# Nanobody variants against a COX assembly mitochondrial protein

The target was a COX assembly mitochondrial protein from Lipomycetaceae.

Target sequence: MREVDRRPVPLWMLSPKDEGEINNRHGKFAREKCKDILTAFTECNRGRLLSTGWACRKQKDDMMECMLHYMQPEFREQIANEFLEEKKQLVLKARQENAELQKRAQGI

Starting nanobody, numbered sequentially along the chain: QVQLQESGGGLVQPGGSLRLSCAASGFTFSEYRMSWVRQAPGEGREWVSYINDGGGRAYYARSVKGRFTIARDNVKNTLYLLMDSLKSDDTAVYYCARFYPFSVHGGFFDHWGQGTQVTVSS

Modelled complex:
């Protein structure tokens, strides 16, 4: 007899793939928030033949400080919470669909 | 090829101290900004600290500021995390990570070490 597939495990348990996606979203969030500063850095570097570590130093420092601001865990937590809500809705929808299919297959 | 190897983790009582090390090879360490990132059981990775390439600027997550100190030795190609006043909430695997905010797949980091376990319990 196969045990009933009852899953008391929290719906928001994260896999390594999930954490990778959260990290990607977090980085994308930061780059979007810092896009004007990133553009200024890119514009400063355009056409330069040599990089001495001094070229575009202000733009580089501004970019790094912006990115560091958005690395604070509060922003990652925000991204992770949004991701978990999405995953929760997808899991609940899939469980509902599977339950309907099982009822049809059993003829009950 | 880029390699990062953490060490110095262990079991410690609350209020205790540890020093983590990260040996770097396969790249010019002194040209890269570095971070420590940790992952507690059942949780996502949490940024802990950052240090610039020269070692003169350091930044910390709010939860560890005042208790942890990041440092680097560009002669020995080694990154450090000095952890004081440890709490049970600090229990995690600690990773050394190379800061690169343009990584397509890693968010803020393009290379990671294998991690070292820190456990704070009575």
């Amino acid at each position: 007899m196969r045990e009933v597939d009852r899953r008391p495990v929290p719906l928001w348990m994260l896999s390594p793939k999930d954490e990778g996606e959260i990290n990607n979203r977090h980085g994308k969030f930061a780059r979007e928030k810092c896009k004007d500063i990133l553009t200024a850095f890119t514009e400063c570097n355009r056409g330069r033949l040599l990089s001495t570590g001094w070229a575009c130093r202000k733009q580089k420092d501004d970019m790094m400080e912006c990115m560091l601001h958005y690395m604070q865990p509060e922003f990652r937590e925000q991204i992770a919470n949004e991701f978990l809500e999405e995953k929760k809705q997808l899991v609940l929808k899939a469980r509902q669909e599977n339950a309907e299919l099982q009822k049809r297959a059993q003829g009950i | 090829q880029v390699q990062l190897q953490e060490s110095g983790g262990g079991l410690v009582q609350p209020g205790g101290s540890l020093r983590l090390s990260c040996a770097a090879s396969g790249f010019t360490f002194s040209e890269y900004r570095m971070s420590w990132v940790r992952q507690a059981p059942g949780e996502g990775r949490e940024w802990v600290s950052y240090i610039n390439d020269g070692g003169g600027r350091a930044y910390y997550a709010r939860s560890v500021k005042g208790r942890f100190t990041i440092a680097r030795d560009n002669v020995k190609n080694t990154l450090y995390l000095l952890m004081d006043s440890l709490k049970s909430d600090d229990t995690a695997v600690y990773y050394c990570a190379r800061f690169y905010p343009f990584s397509v797949h890693g968010g803020f980091f393009d290379h990671w070490g294998q991690g070292t376990q820190v456990t704070v319990s009575s």

All structures and effects on binding reported here were computed predictions, not measurements.

## 1. R57K/Y100R

R57K/Y100R seemed to help predicted binding relative to the starting nanobody. In CDR2, the binder's R57 had formed a salt bridge with target E65, and lysine kept the charge but paired with target D61. Position 100 in CDR3 made no lasting contact as either residue. Nearby, the backbone hydrogen bond to target R31 passed from binder P101 to G106, suggesting that the loop had settled differently. Neither swap could be credited alone, and both entered the baseline, the best design so far.

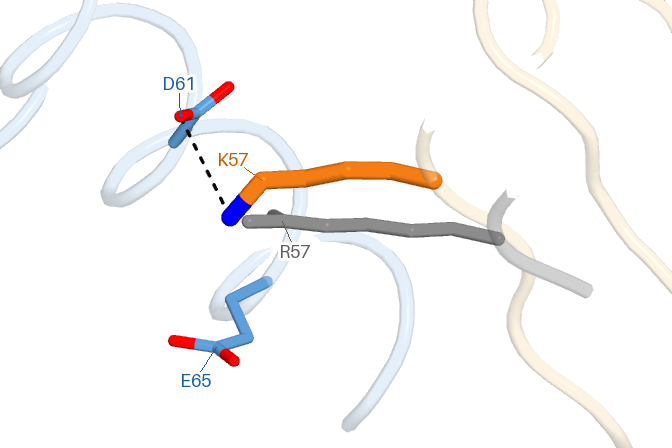
R57K beside target D61 and E65, with the old side chain in gray, the new one in orange and target residues in blue. Throughout, dashed lines are the polar contacts of just the one model drawn; a bond that most other predictions lack is treated as absent in the text.

## 2. F108Y

Computed against the baseline, F108Y was strongly negative for binding. F108 in CDR3 had nestled among target H26, G27, A30, M67 and M71, whereas the variant could not be placed reliably. Tyrosine adds only a hydroxyl, so this largely nonpolar pocket probably lacked either room or a hydrogen-bond partner for it. F108 stayed.

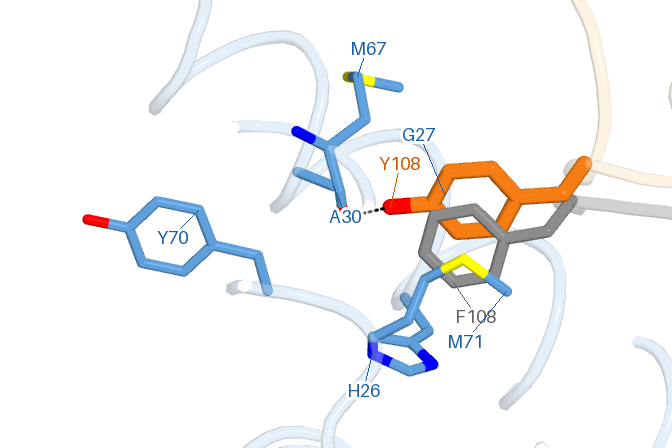
F108Y among target H26, G27, A30, M67, Y70 and M71.

## 3. G106S

G106S was a predicted regression from the baseline. The CDR3 glycine had hydrogen-bonded through its backbone to target R31. Serine rested against target N24 instead, and binder G107 lost its backbone bond to that residue. New framework contacts with target Q72 did not compensate. Glycine may have allowed a loop shape that a side chain disfavors, and it was retained.

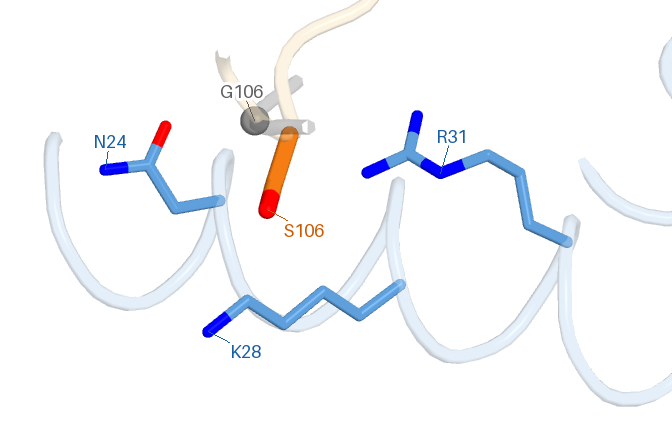
G106S near target N24, K28 and R31.

## 4. Y59W

The Y59W variant was predicted to keep about the affinity of the baseline. Y59 in CDR2 had lain against target E65 and L68. Tryptophan kept only the leucine contact, while binder W47 picked up target Q72. The larger ring apparently fitted without offering any advantage, and it was not adopted.

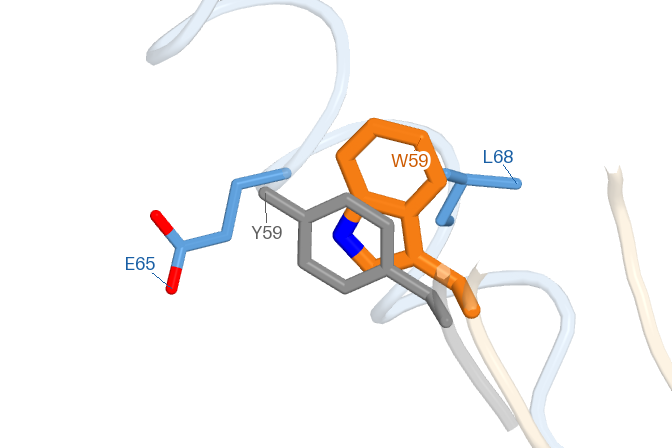
Y59W beside target E65 and L68.

## 5. F99V/V104P

In the prediction, F99V/V104P seemed to bind less strongly than the baseline. In CDR3, F99 had covered target M64 and M71, while V104 only grazed target R31. The variant had no dependable pose. Valine may have been too short to reach the methionines, or proline may have constrained the loop, but the pair could not separate these possibilities. Both swaps were dropped.

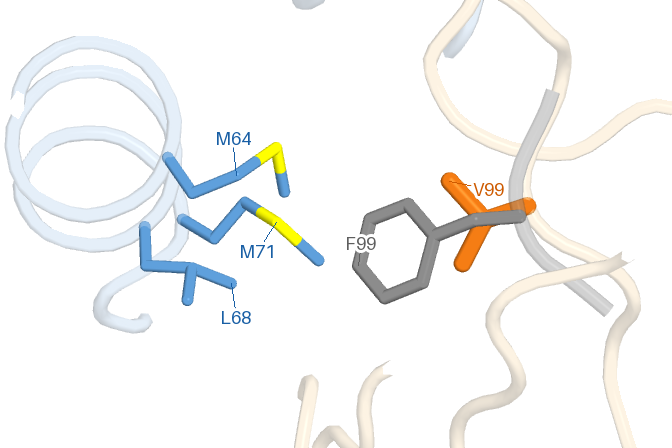
F99V with target M64, L68 and M71.

## 6. F102Y/G106A

F102Y/G106A appeared to hurt modelled binding. F102 in CDR3 had touched target F41, M63 and M64, and tyrosine kept the first two. Alanine at binder position 106 behaved much as serine had, giving up the bond to target R31 and leaning on target N24, which lost its bond to binder G107. Binder H105 took over the backbone bond to target R31 without rescuing the design. The resemblance to design 3 pointed to the missing glycine, though the tyrosine could also have contributed. The baseline stood.

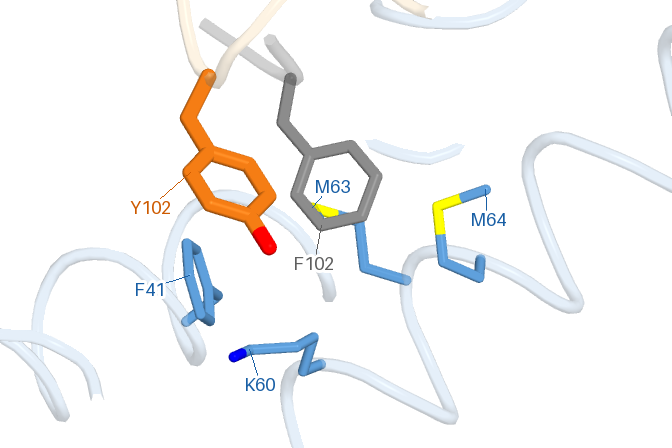
F102Y with target F41, K60, M63 and M64.

## 7. Y50F/F99Y

For Y50F/F99Y, the computed outcome was sharply negative for binding. Binder Y50 had contacted target M64 and L68, next to binder F99 on target M64 and M71. The swaps removed a hydroxyl from one ring and added one to the other, and no convincing complex emerged. A polar group facing the methionines was a plausible cost, but neither swap was tested alone. Neither was kept.

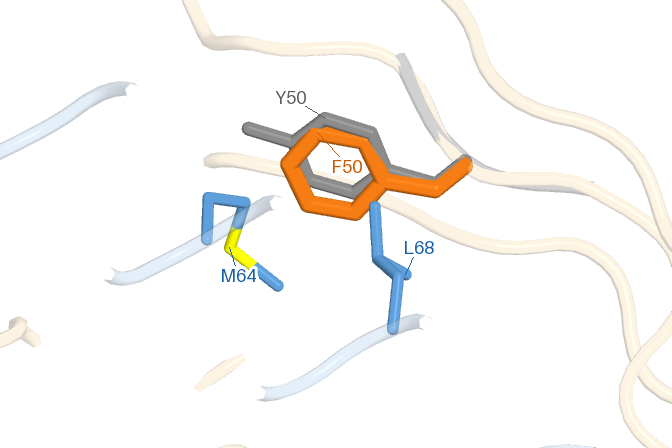
Y50F near target M64 and L68, with the variant laid onto the baseline pose.

## 8. Y50W/F108V

Y50W/F108V marked a large predicted step back from the baseline and was discarded. It put a bulkier ring where binder Y50 had met target M64 and L68, and a short, branched side chain where F108 had filled the pocket between target H26 and M71. The resulting pose was too uncertain to read. An underfilled pocket would agree with the sensitivity seen in design 2, although crowding at binder position 50 was also possible.

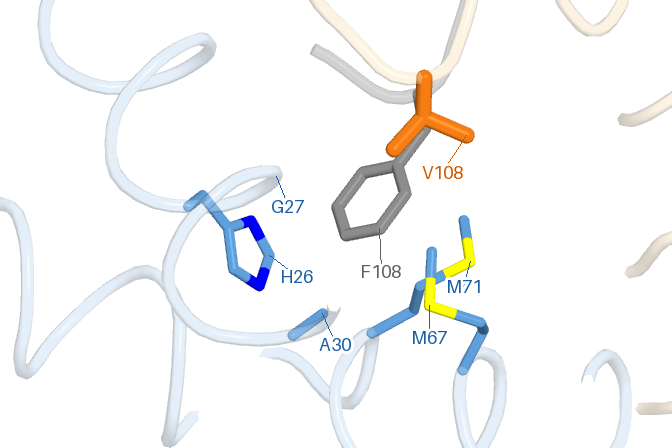
F108V among target H26, G27, A30, M67 and M71, with the variant laid onto the baseline pose.

## 9. F102R/G106S

The F102R/G106S variant was expected to lose a great deal of affinity. The baseline had set F102 against target F41, M63 and M64 and bonded G106 to target R31, but the variant found no reliable placement. Because G106S alone had cost less, the arginine probably added to the damage by bringing a charge to a hydrophobic patch. Both swaps were left behind.

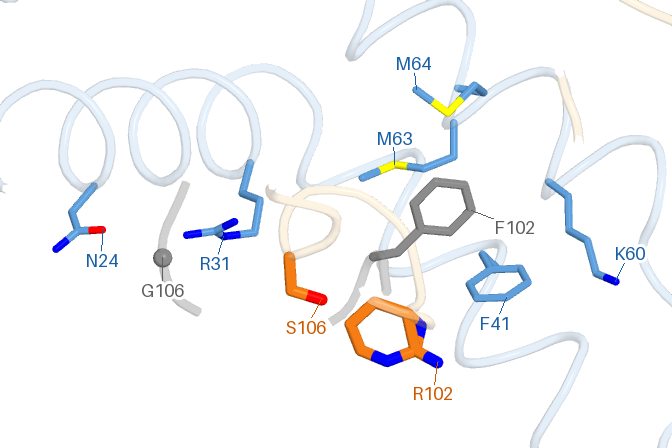
F102R and G106S laid onto the baseline pose, with target N24, R31, F41, K60, M63 and M64.

## 10. Y59F

As modelled, Y59F seemed to bind about as strongly as the baseline. Phenylalanine preserved the tyrosine's contacts with target E65 and L68. Together with design 4, this suggested that the hydroxyl was dispensable and that any of the three aromatic rings could cover the leucine. Y59 remained.

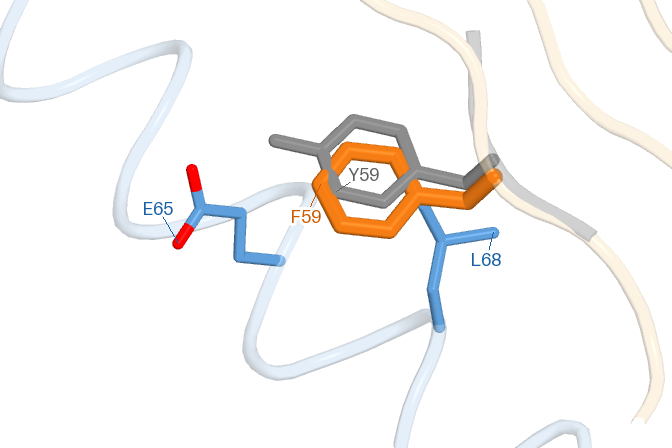
Y59F beside target E65 and L68.

## 11. K57S

K57S seemed not to matter for predicted binding. Serine gave up the salt bridge to target D61 and found no stable partner. Elsewhere, binder F99 lost target M64, while binder W47 and Y60 gained contacts with target Q72. Either the bridge was worth little, as is common for exposed charge pairs, or the new contacts offset its loss. The baseline kept K57.

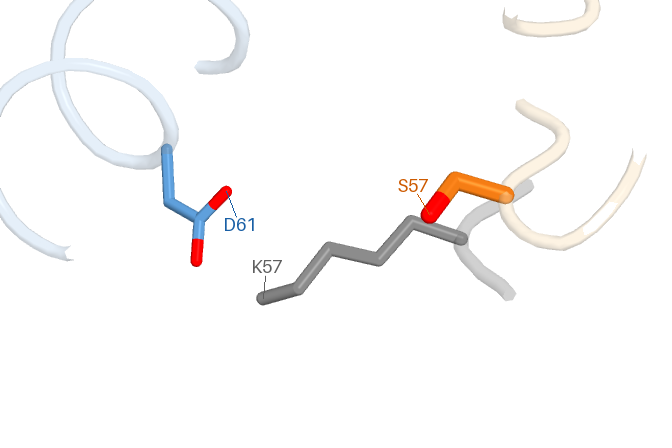
K57S beside target D61.

## 12. K57R/F102P

Computed against the baseline, K57R/F102P came out heavily negative for binding. The first swap restored the starting arginine in place of the lysine paired with target D61. The second removed the ring that had lain on target F41, M63 and M64. No trustworthy pose remained. Since binder position 57 had tolerated even serine, proline was the likelier cause, offering less nonpolar surface and restricting the CDR3 backbone, although it was not tested alone. The pair was dropped.

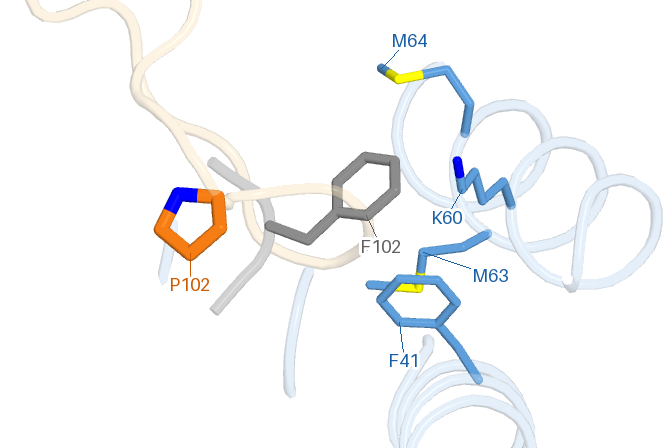
F102P near target F41, K60, M63 and M64, with the variant laid onto the baseline pose.

## 13. G106Q

G106Q was a setback in predicted binding and was not carried forward. Glutamine lost the backbone bond to target R31 and only brushed that residue and target N24. Binder W47 also shifted from target L68 to Q72. A short and a long polar side chain had now each fared worse on their own, supporting the inference that this part of the loop needed glycine's small size or backbone freedom.

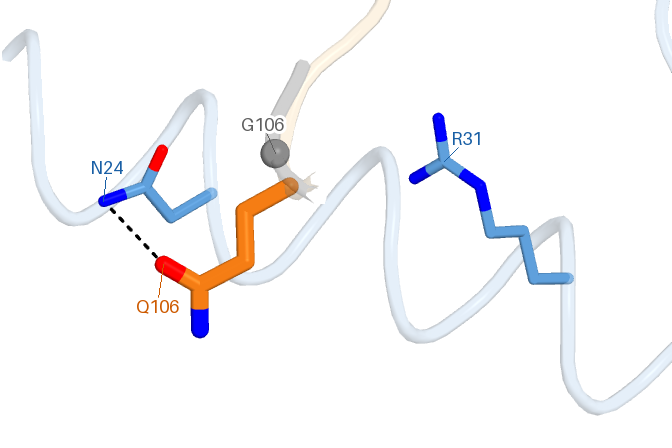
G106Q near target N24 and R31.

## 14. R33S/V104G

The R33S/V104G variant was expected to hold roughly the baseline's affinity. R33 in CDR1 had leaned on target M64, whereas serine made no persistent contact. Binder position 104 skimmed target R31 both before and after. In CDR3, P101 gained a backbone bond to target R31 and F102 reached target L38, while G107 lost its bond to target N24. Neither replaced side chain appeared essential, though opposing effects could have cancelled. The baseline was unchanged.

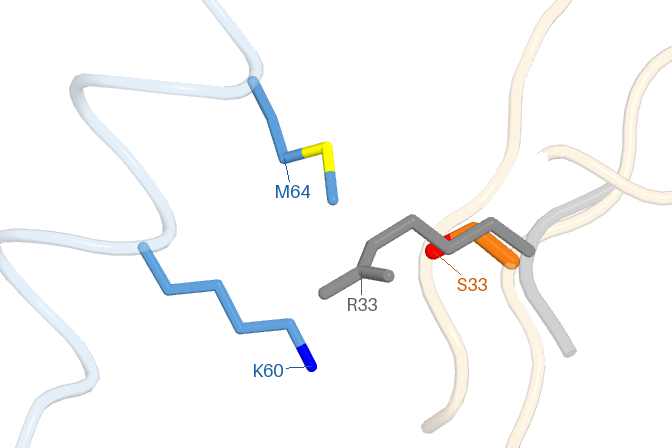
R33S beside target K60 and M64.

## 15. R33Q/Y50G

By prediction, R33Q/Y50G seemed to bind more strongly than the baseline. Glutamine kept the arginine's contact with target M64 and added a hydrogen bond to the backbone of target K60. Glycine left only a trace of the tyrosine's packing against target M64 and L68.

Around the swaps, binder E31 gained a backbone hydrogen bond with target K60, and binder N52 bonded to target D61. Less favorably, binder D53 approached the like charge of target D61, and binder E46, F102 and G107 lost contacts with target P73, M64 and N24, respectively. Removing a positive charge near target K60, along with a bulky ring, may have let CDR1 and CDR2 sit closer to the helix. The gain could be assigned only to the pair, which joined the baseline.

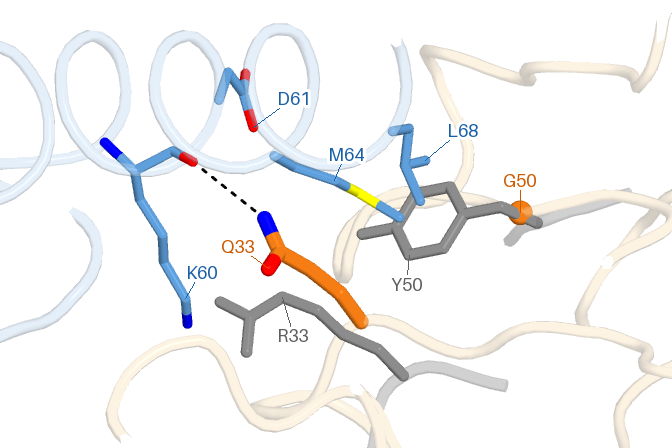
R33Q and Y50G with target K60, D61, M64 and L68.

## 16. P101Y

P101Y appeared to help computed binding. Proline in CDR3 had touched only target M63, while tyrosine also reached target F41, L50 and K60. Binder Y32 gained target L50, binder Q33 gained target L68, and binder W47 moved from that leucine to target Q72. The hydrogen bonds from binder Q33 and N52 were lost. The broader packing of an aromatic ring against nonpolar side chains, perhaps including the lysine's hydrocarbon stem, probably outweighed those losses. The swap was kept.

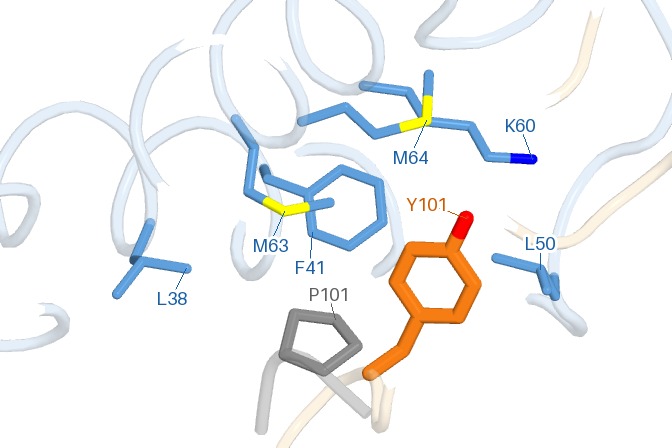
P101Y among target L38, F41, L50, K60, M63 and M64.

## The best design and what the predictions favored

The best design was the sixteenth, carrying R33Q/Y50G/R57K/Y100R/P101Y. Its predicted binding was far better than that of the start, and its interface was modelled with moderate confidence.

Final sequence: QVQLQESGGGLVQPGGSLRLSCAASGFTFSEYQMSWVRQAPGEGREWVSGINDGGGKAYYARSVKGRFTIARDNVKNTLYLLMDSLKSDDTAVYYCARFRYFSVHGGFFDHWGQGTQVTVSS

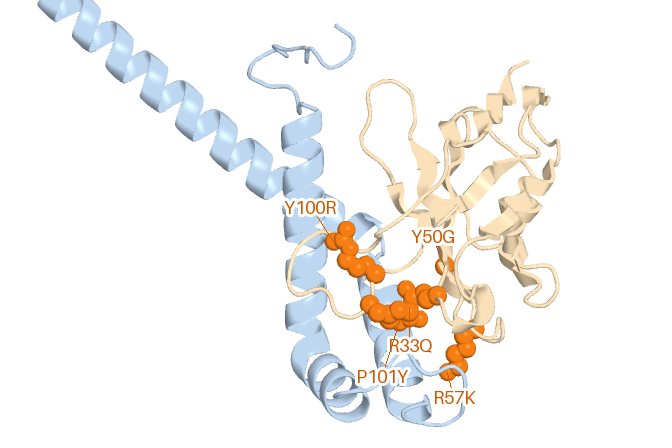
The whole final complex, with the target in pale blue, the binder in pale orange and side chains that differ from the start as orange spheres.

The predictions favored an aromatic CDR3 spread over the target's methionine-rich helical surface. Binder F108 occupied the pocket formed by target H26, G27, A30, M67 and M71, and binder F99 covered target M63, M67 and M71. Binder Y101 and F102 shared the patch around target F41 and L50. Single swaps supported phenylalanine at 108, tyrosine at 101 and glycine at 106, whose backbone bonded to target R31. The case for phenylalanine at 99 and 102 rested on paired swaps.

Beside this core, the predictions favored binder Q33 together with G50. Position 59 accepted any of three aromatic rings against target L68. Binder K57, which ended up paired with target E65, had earlier given up its charge without a clear cost. Other contacts were never tested directly: binder D53 formed salt bridges with target R57 and K60, binder F109 touched target M71, and framework W47, Y60, A61 and R62 lined target M71 through E74.

The predictions argued against any of the side chains tried at binder position 106 and against a hydroxyl on F108. With less certainty, they also disfavored shrinking F99 or F108, adding a hydroxyl to F99, and putting arginine or proline in place of F102.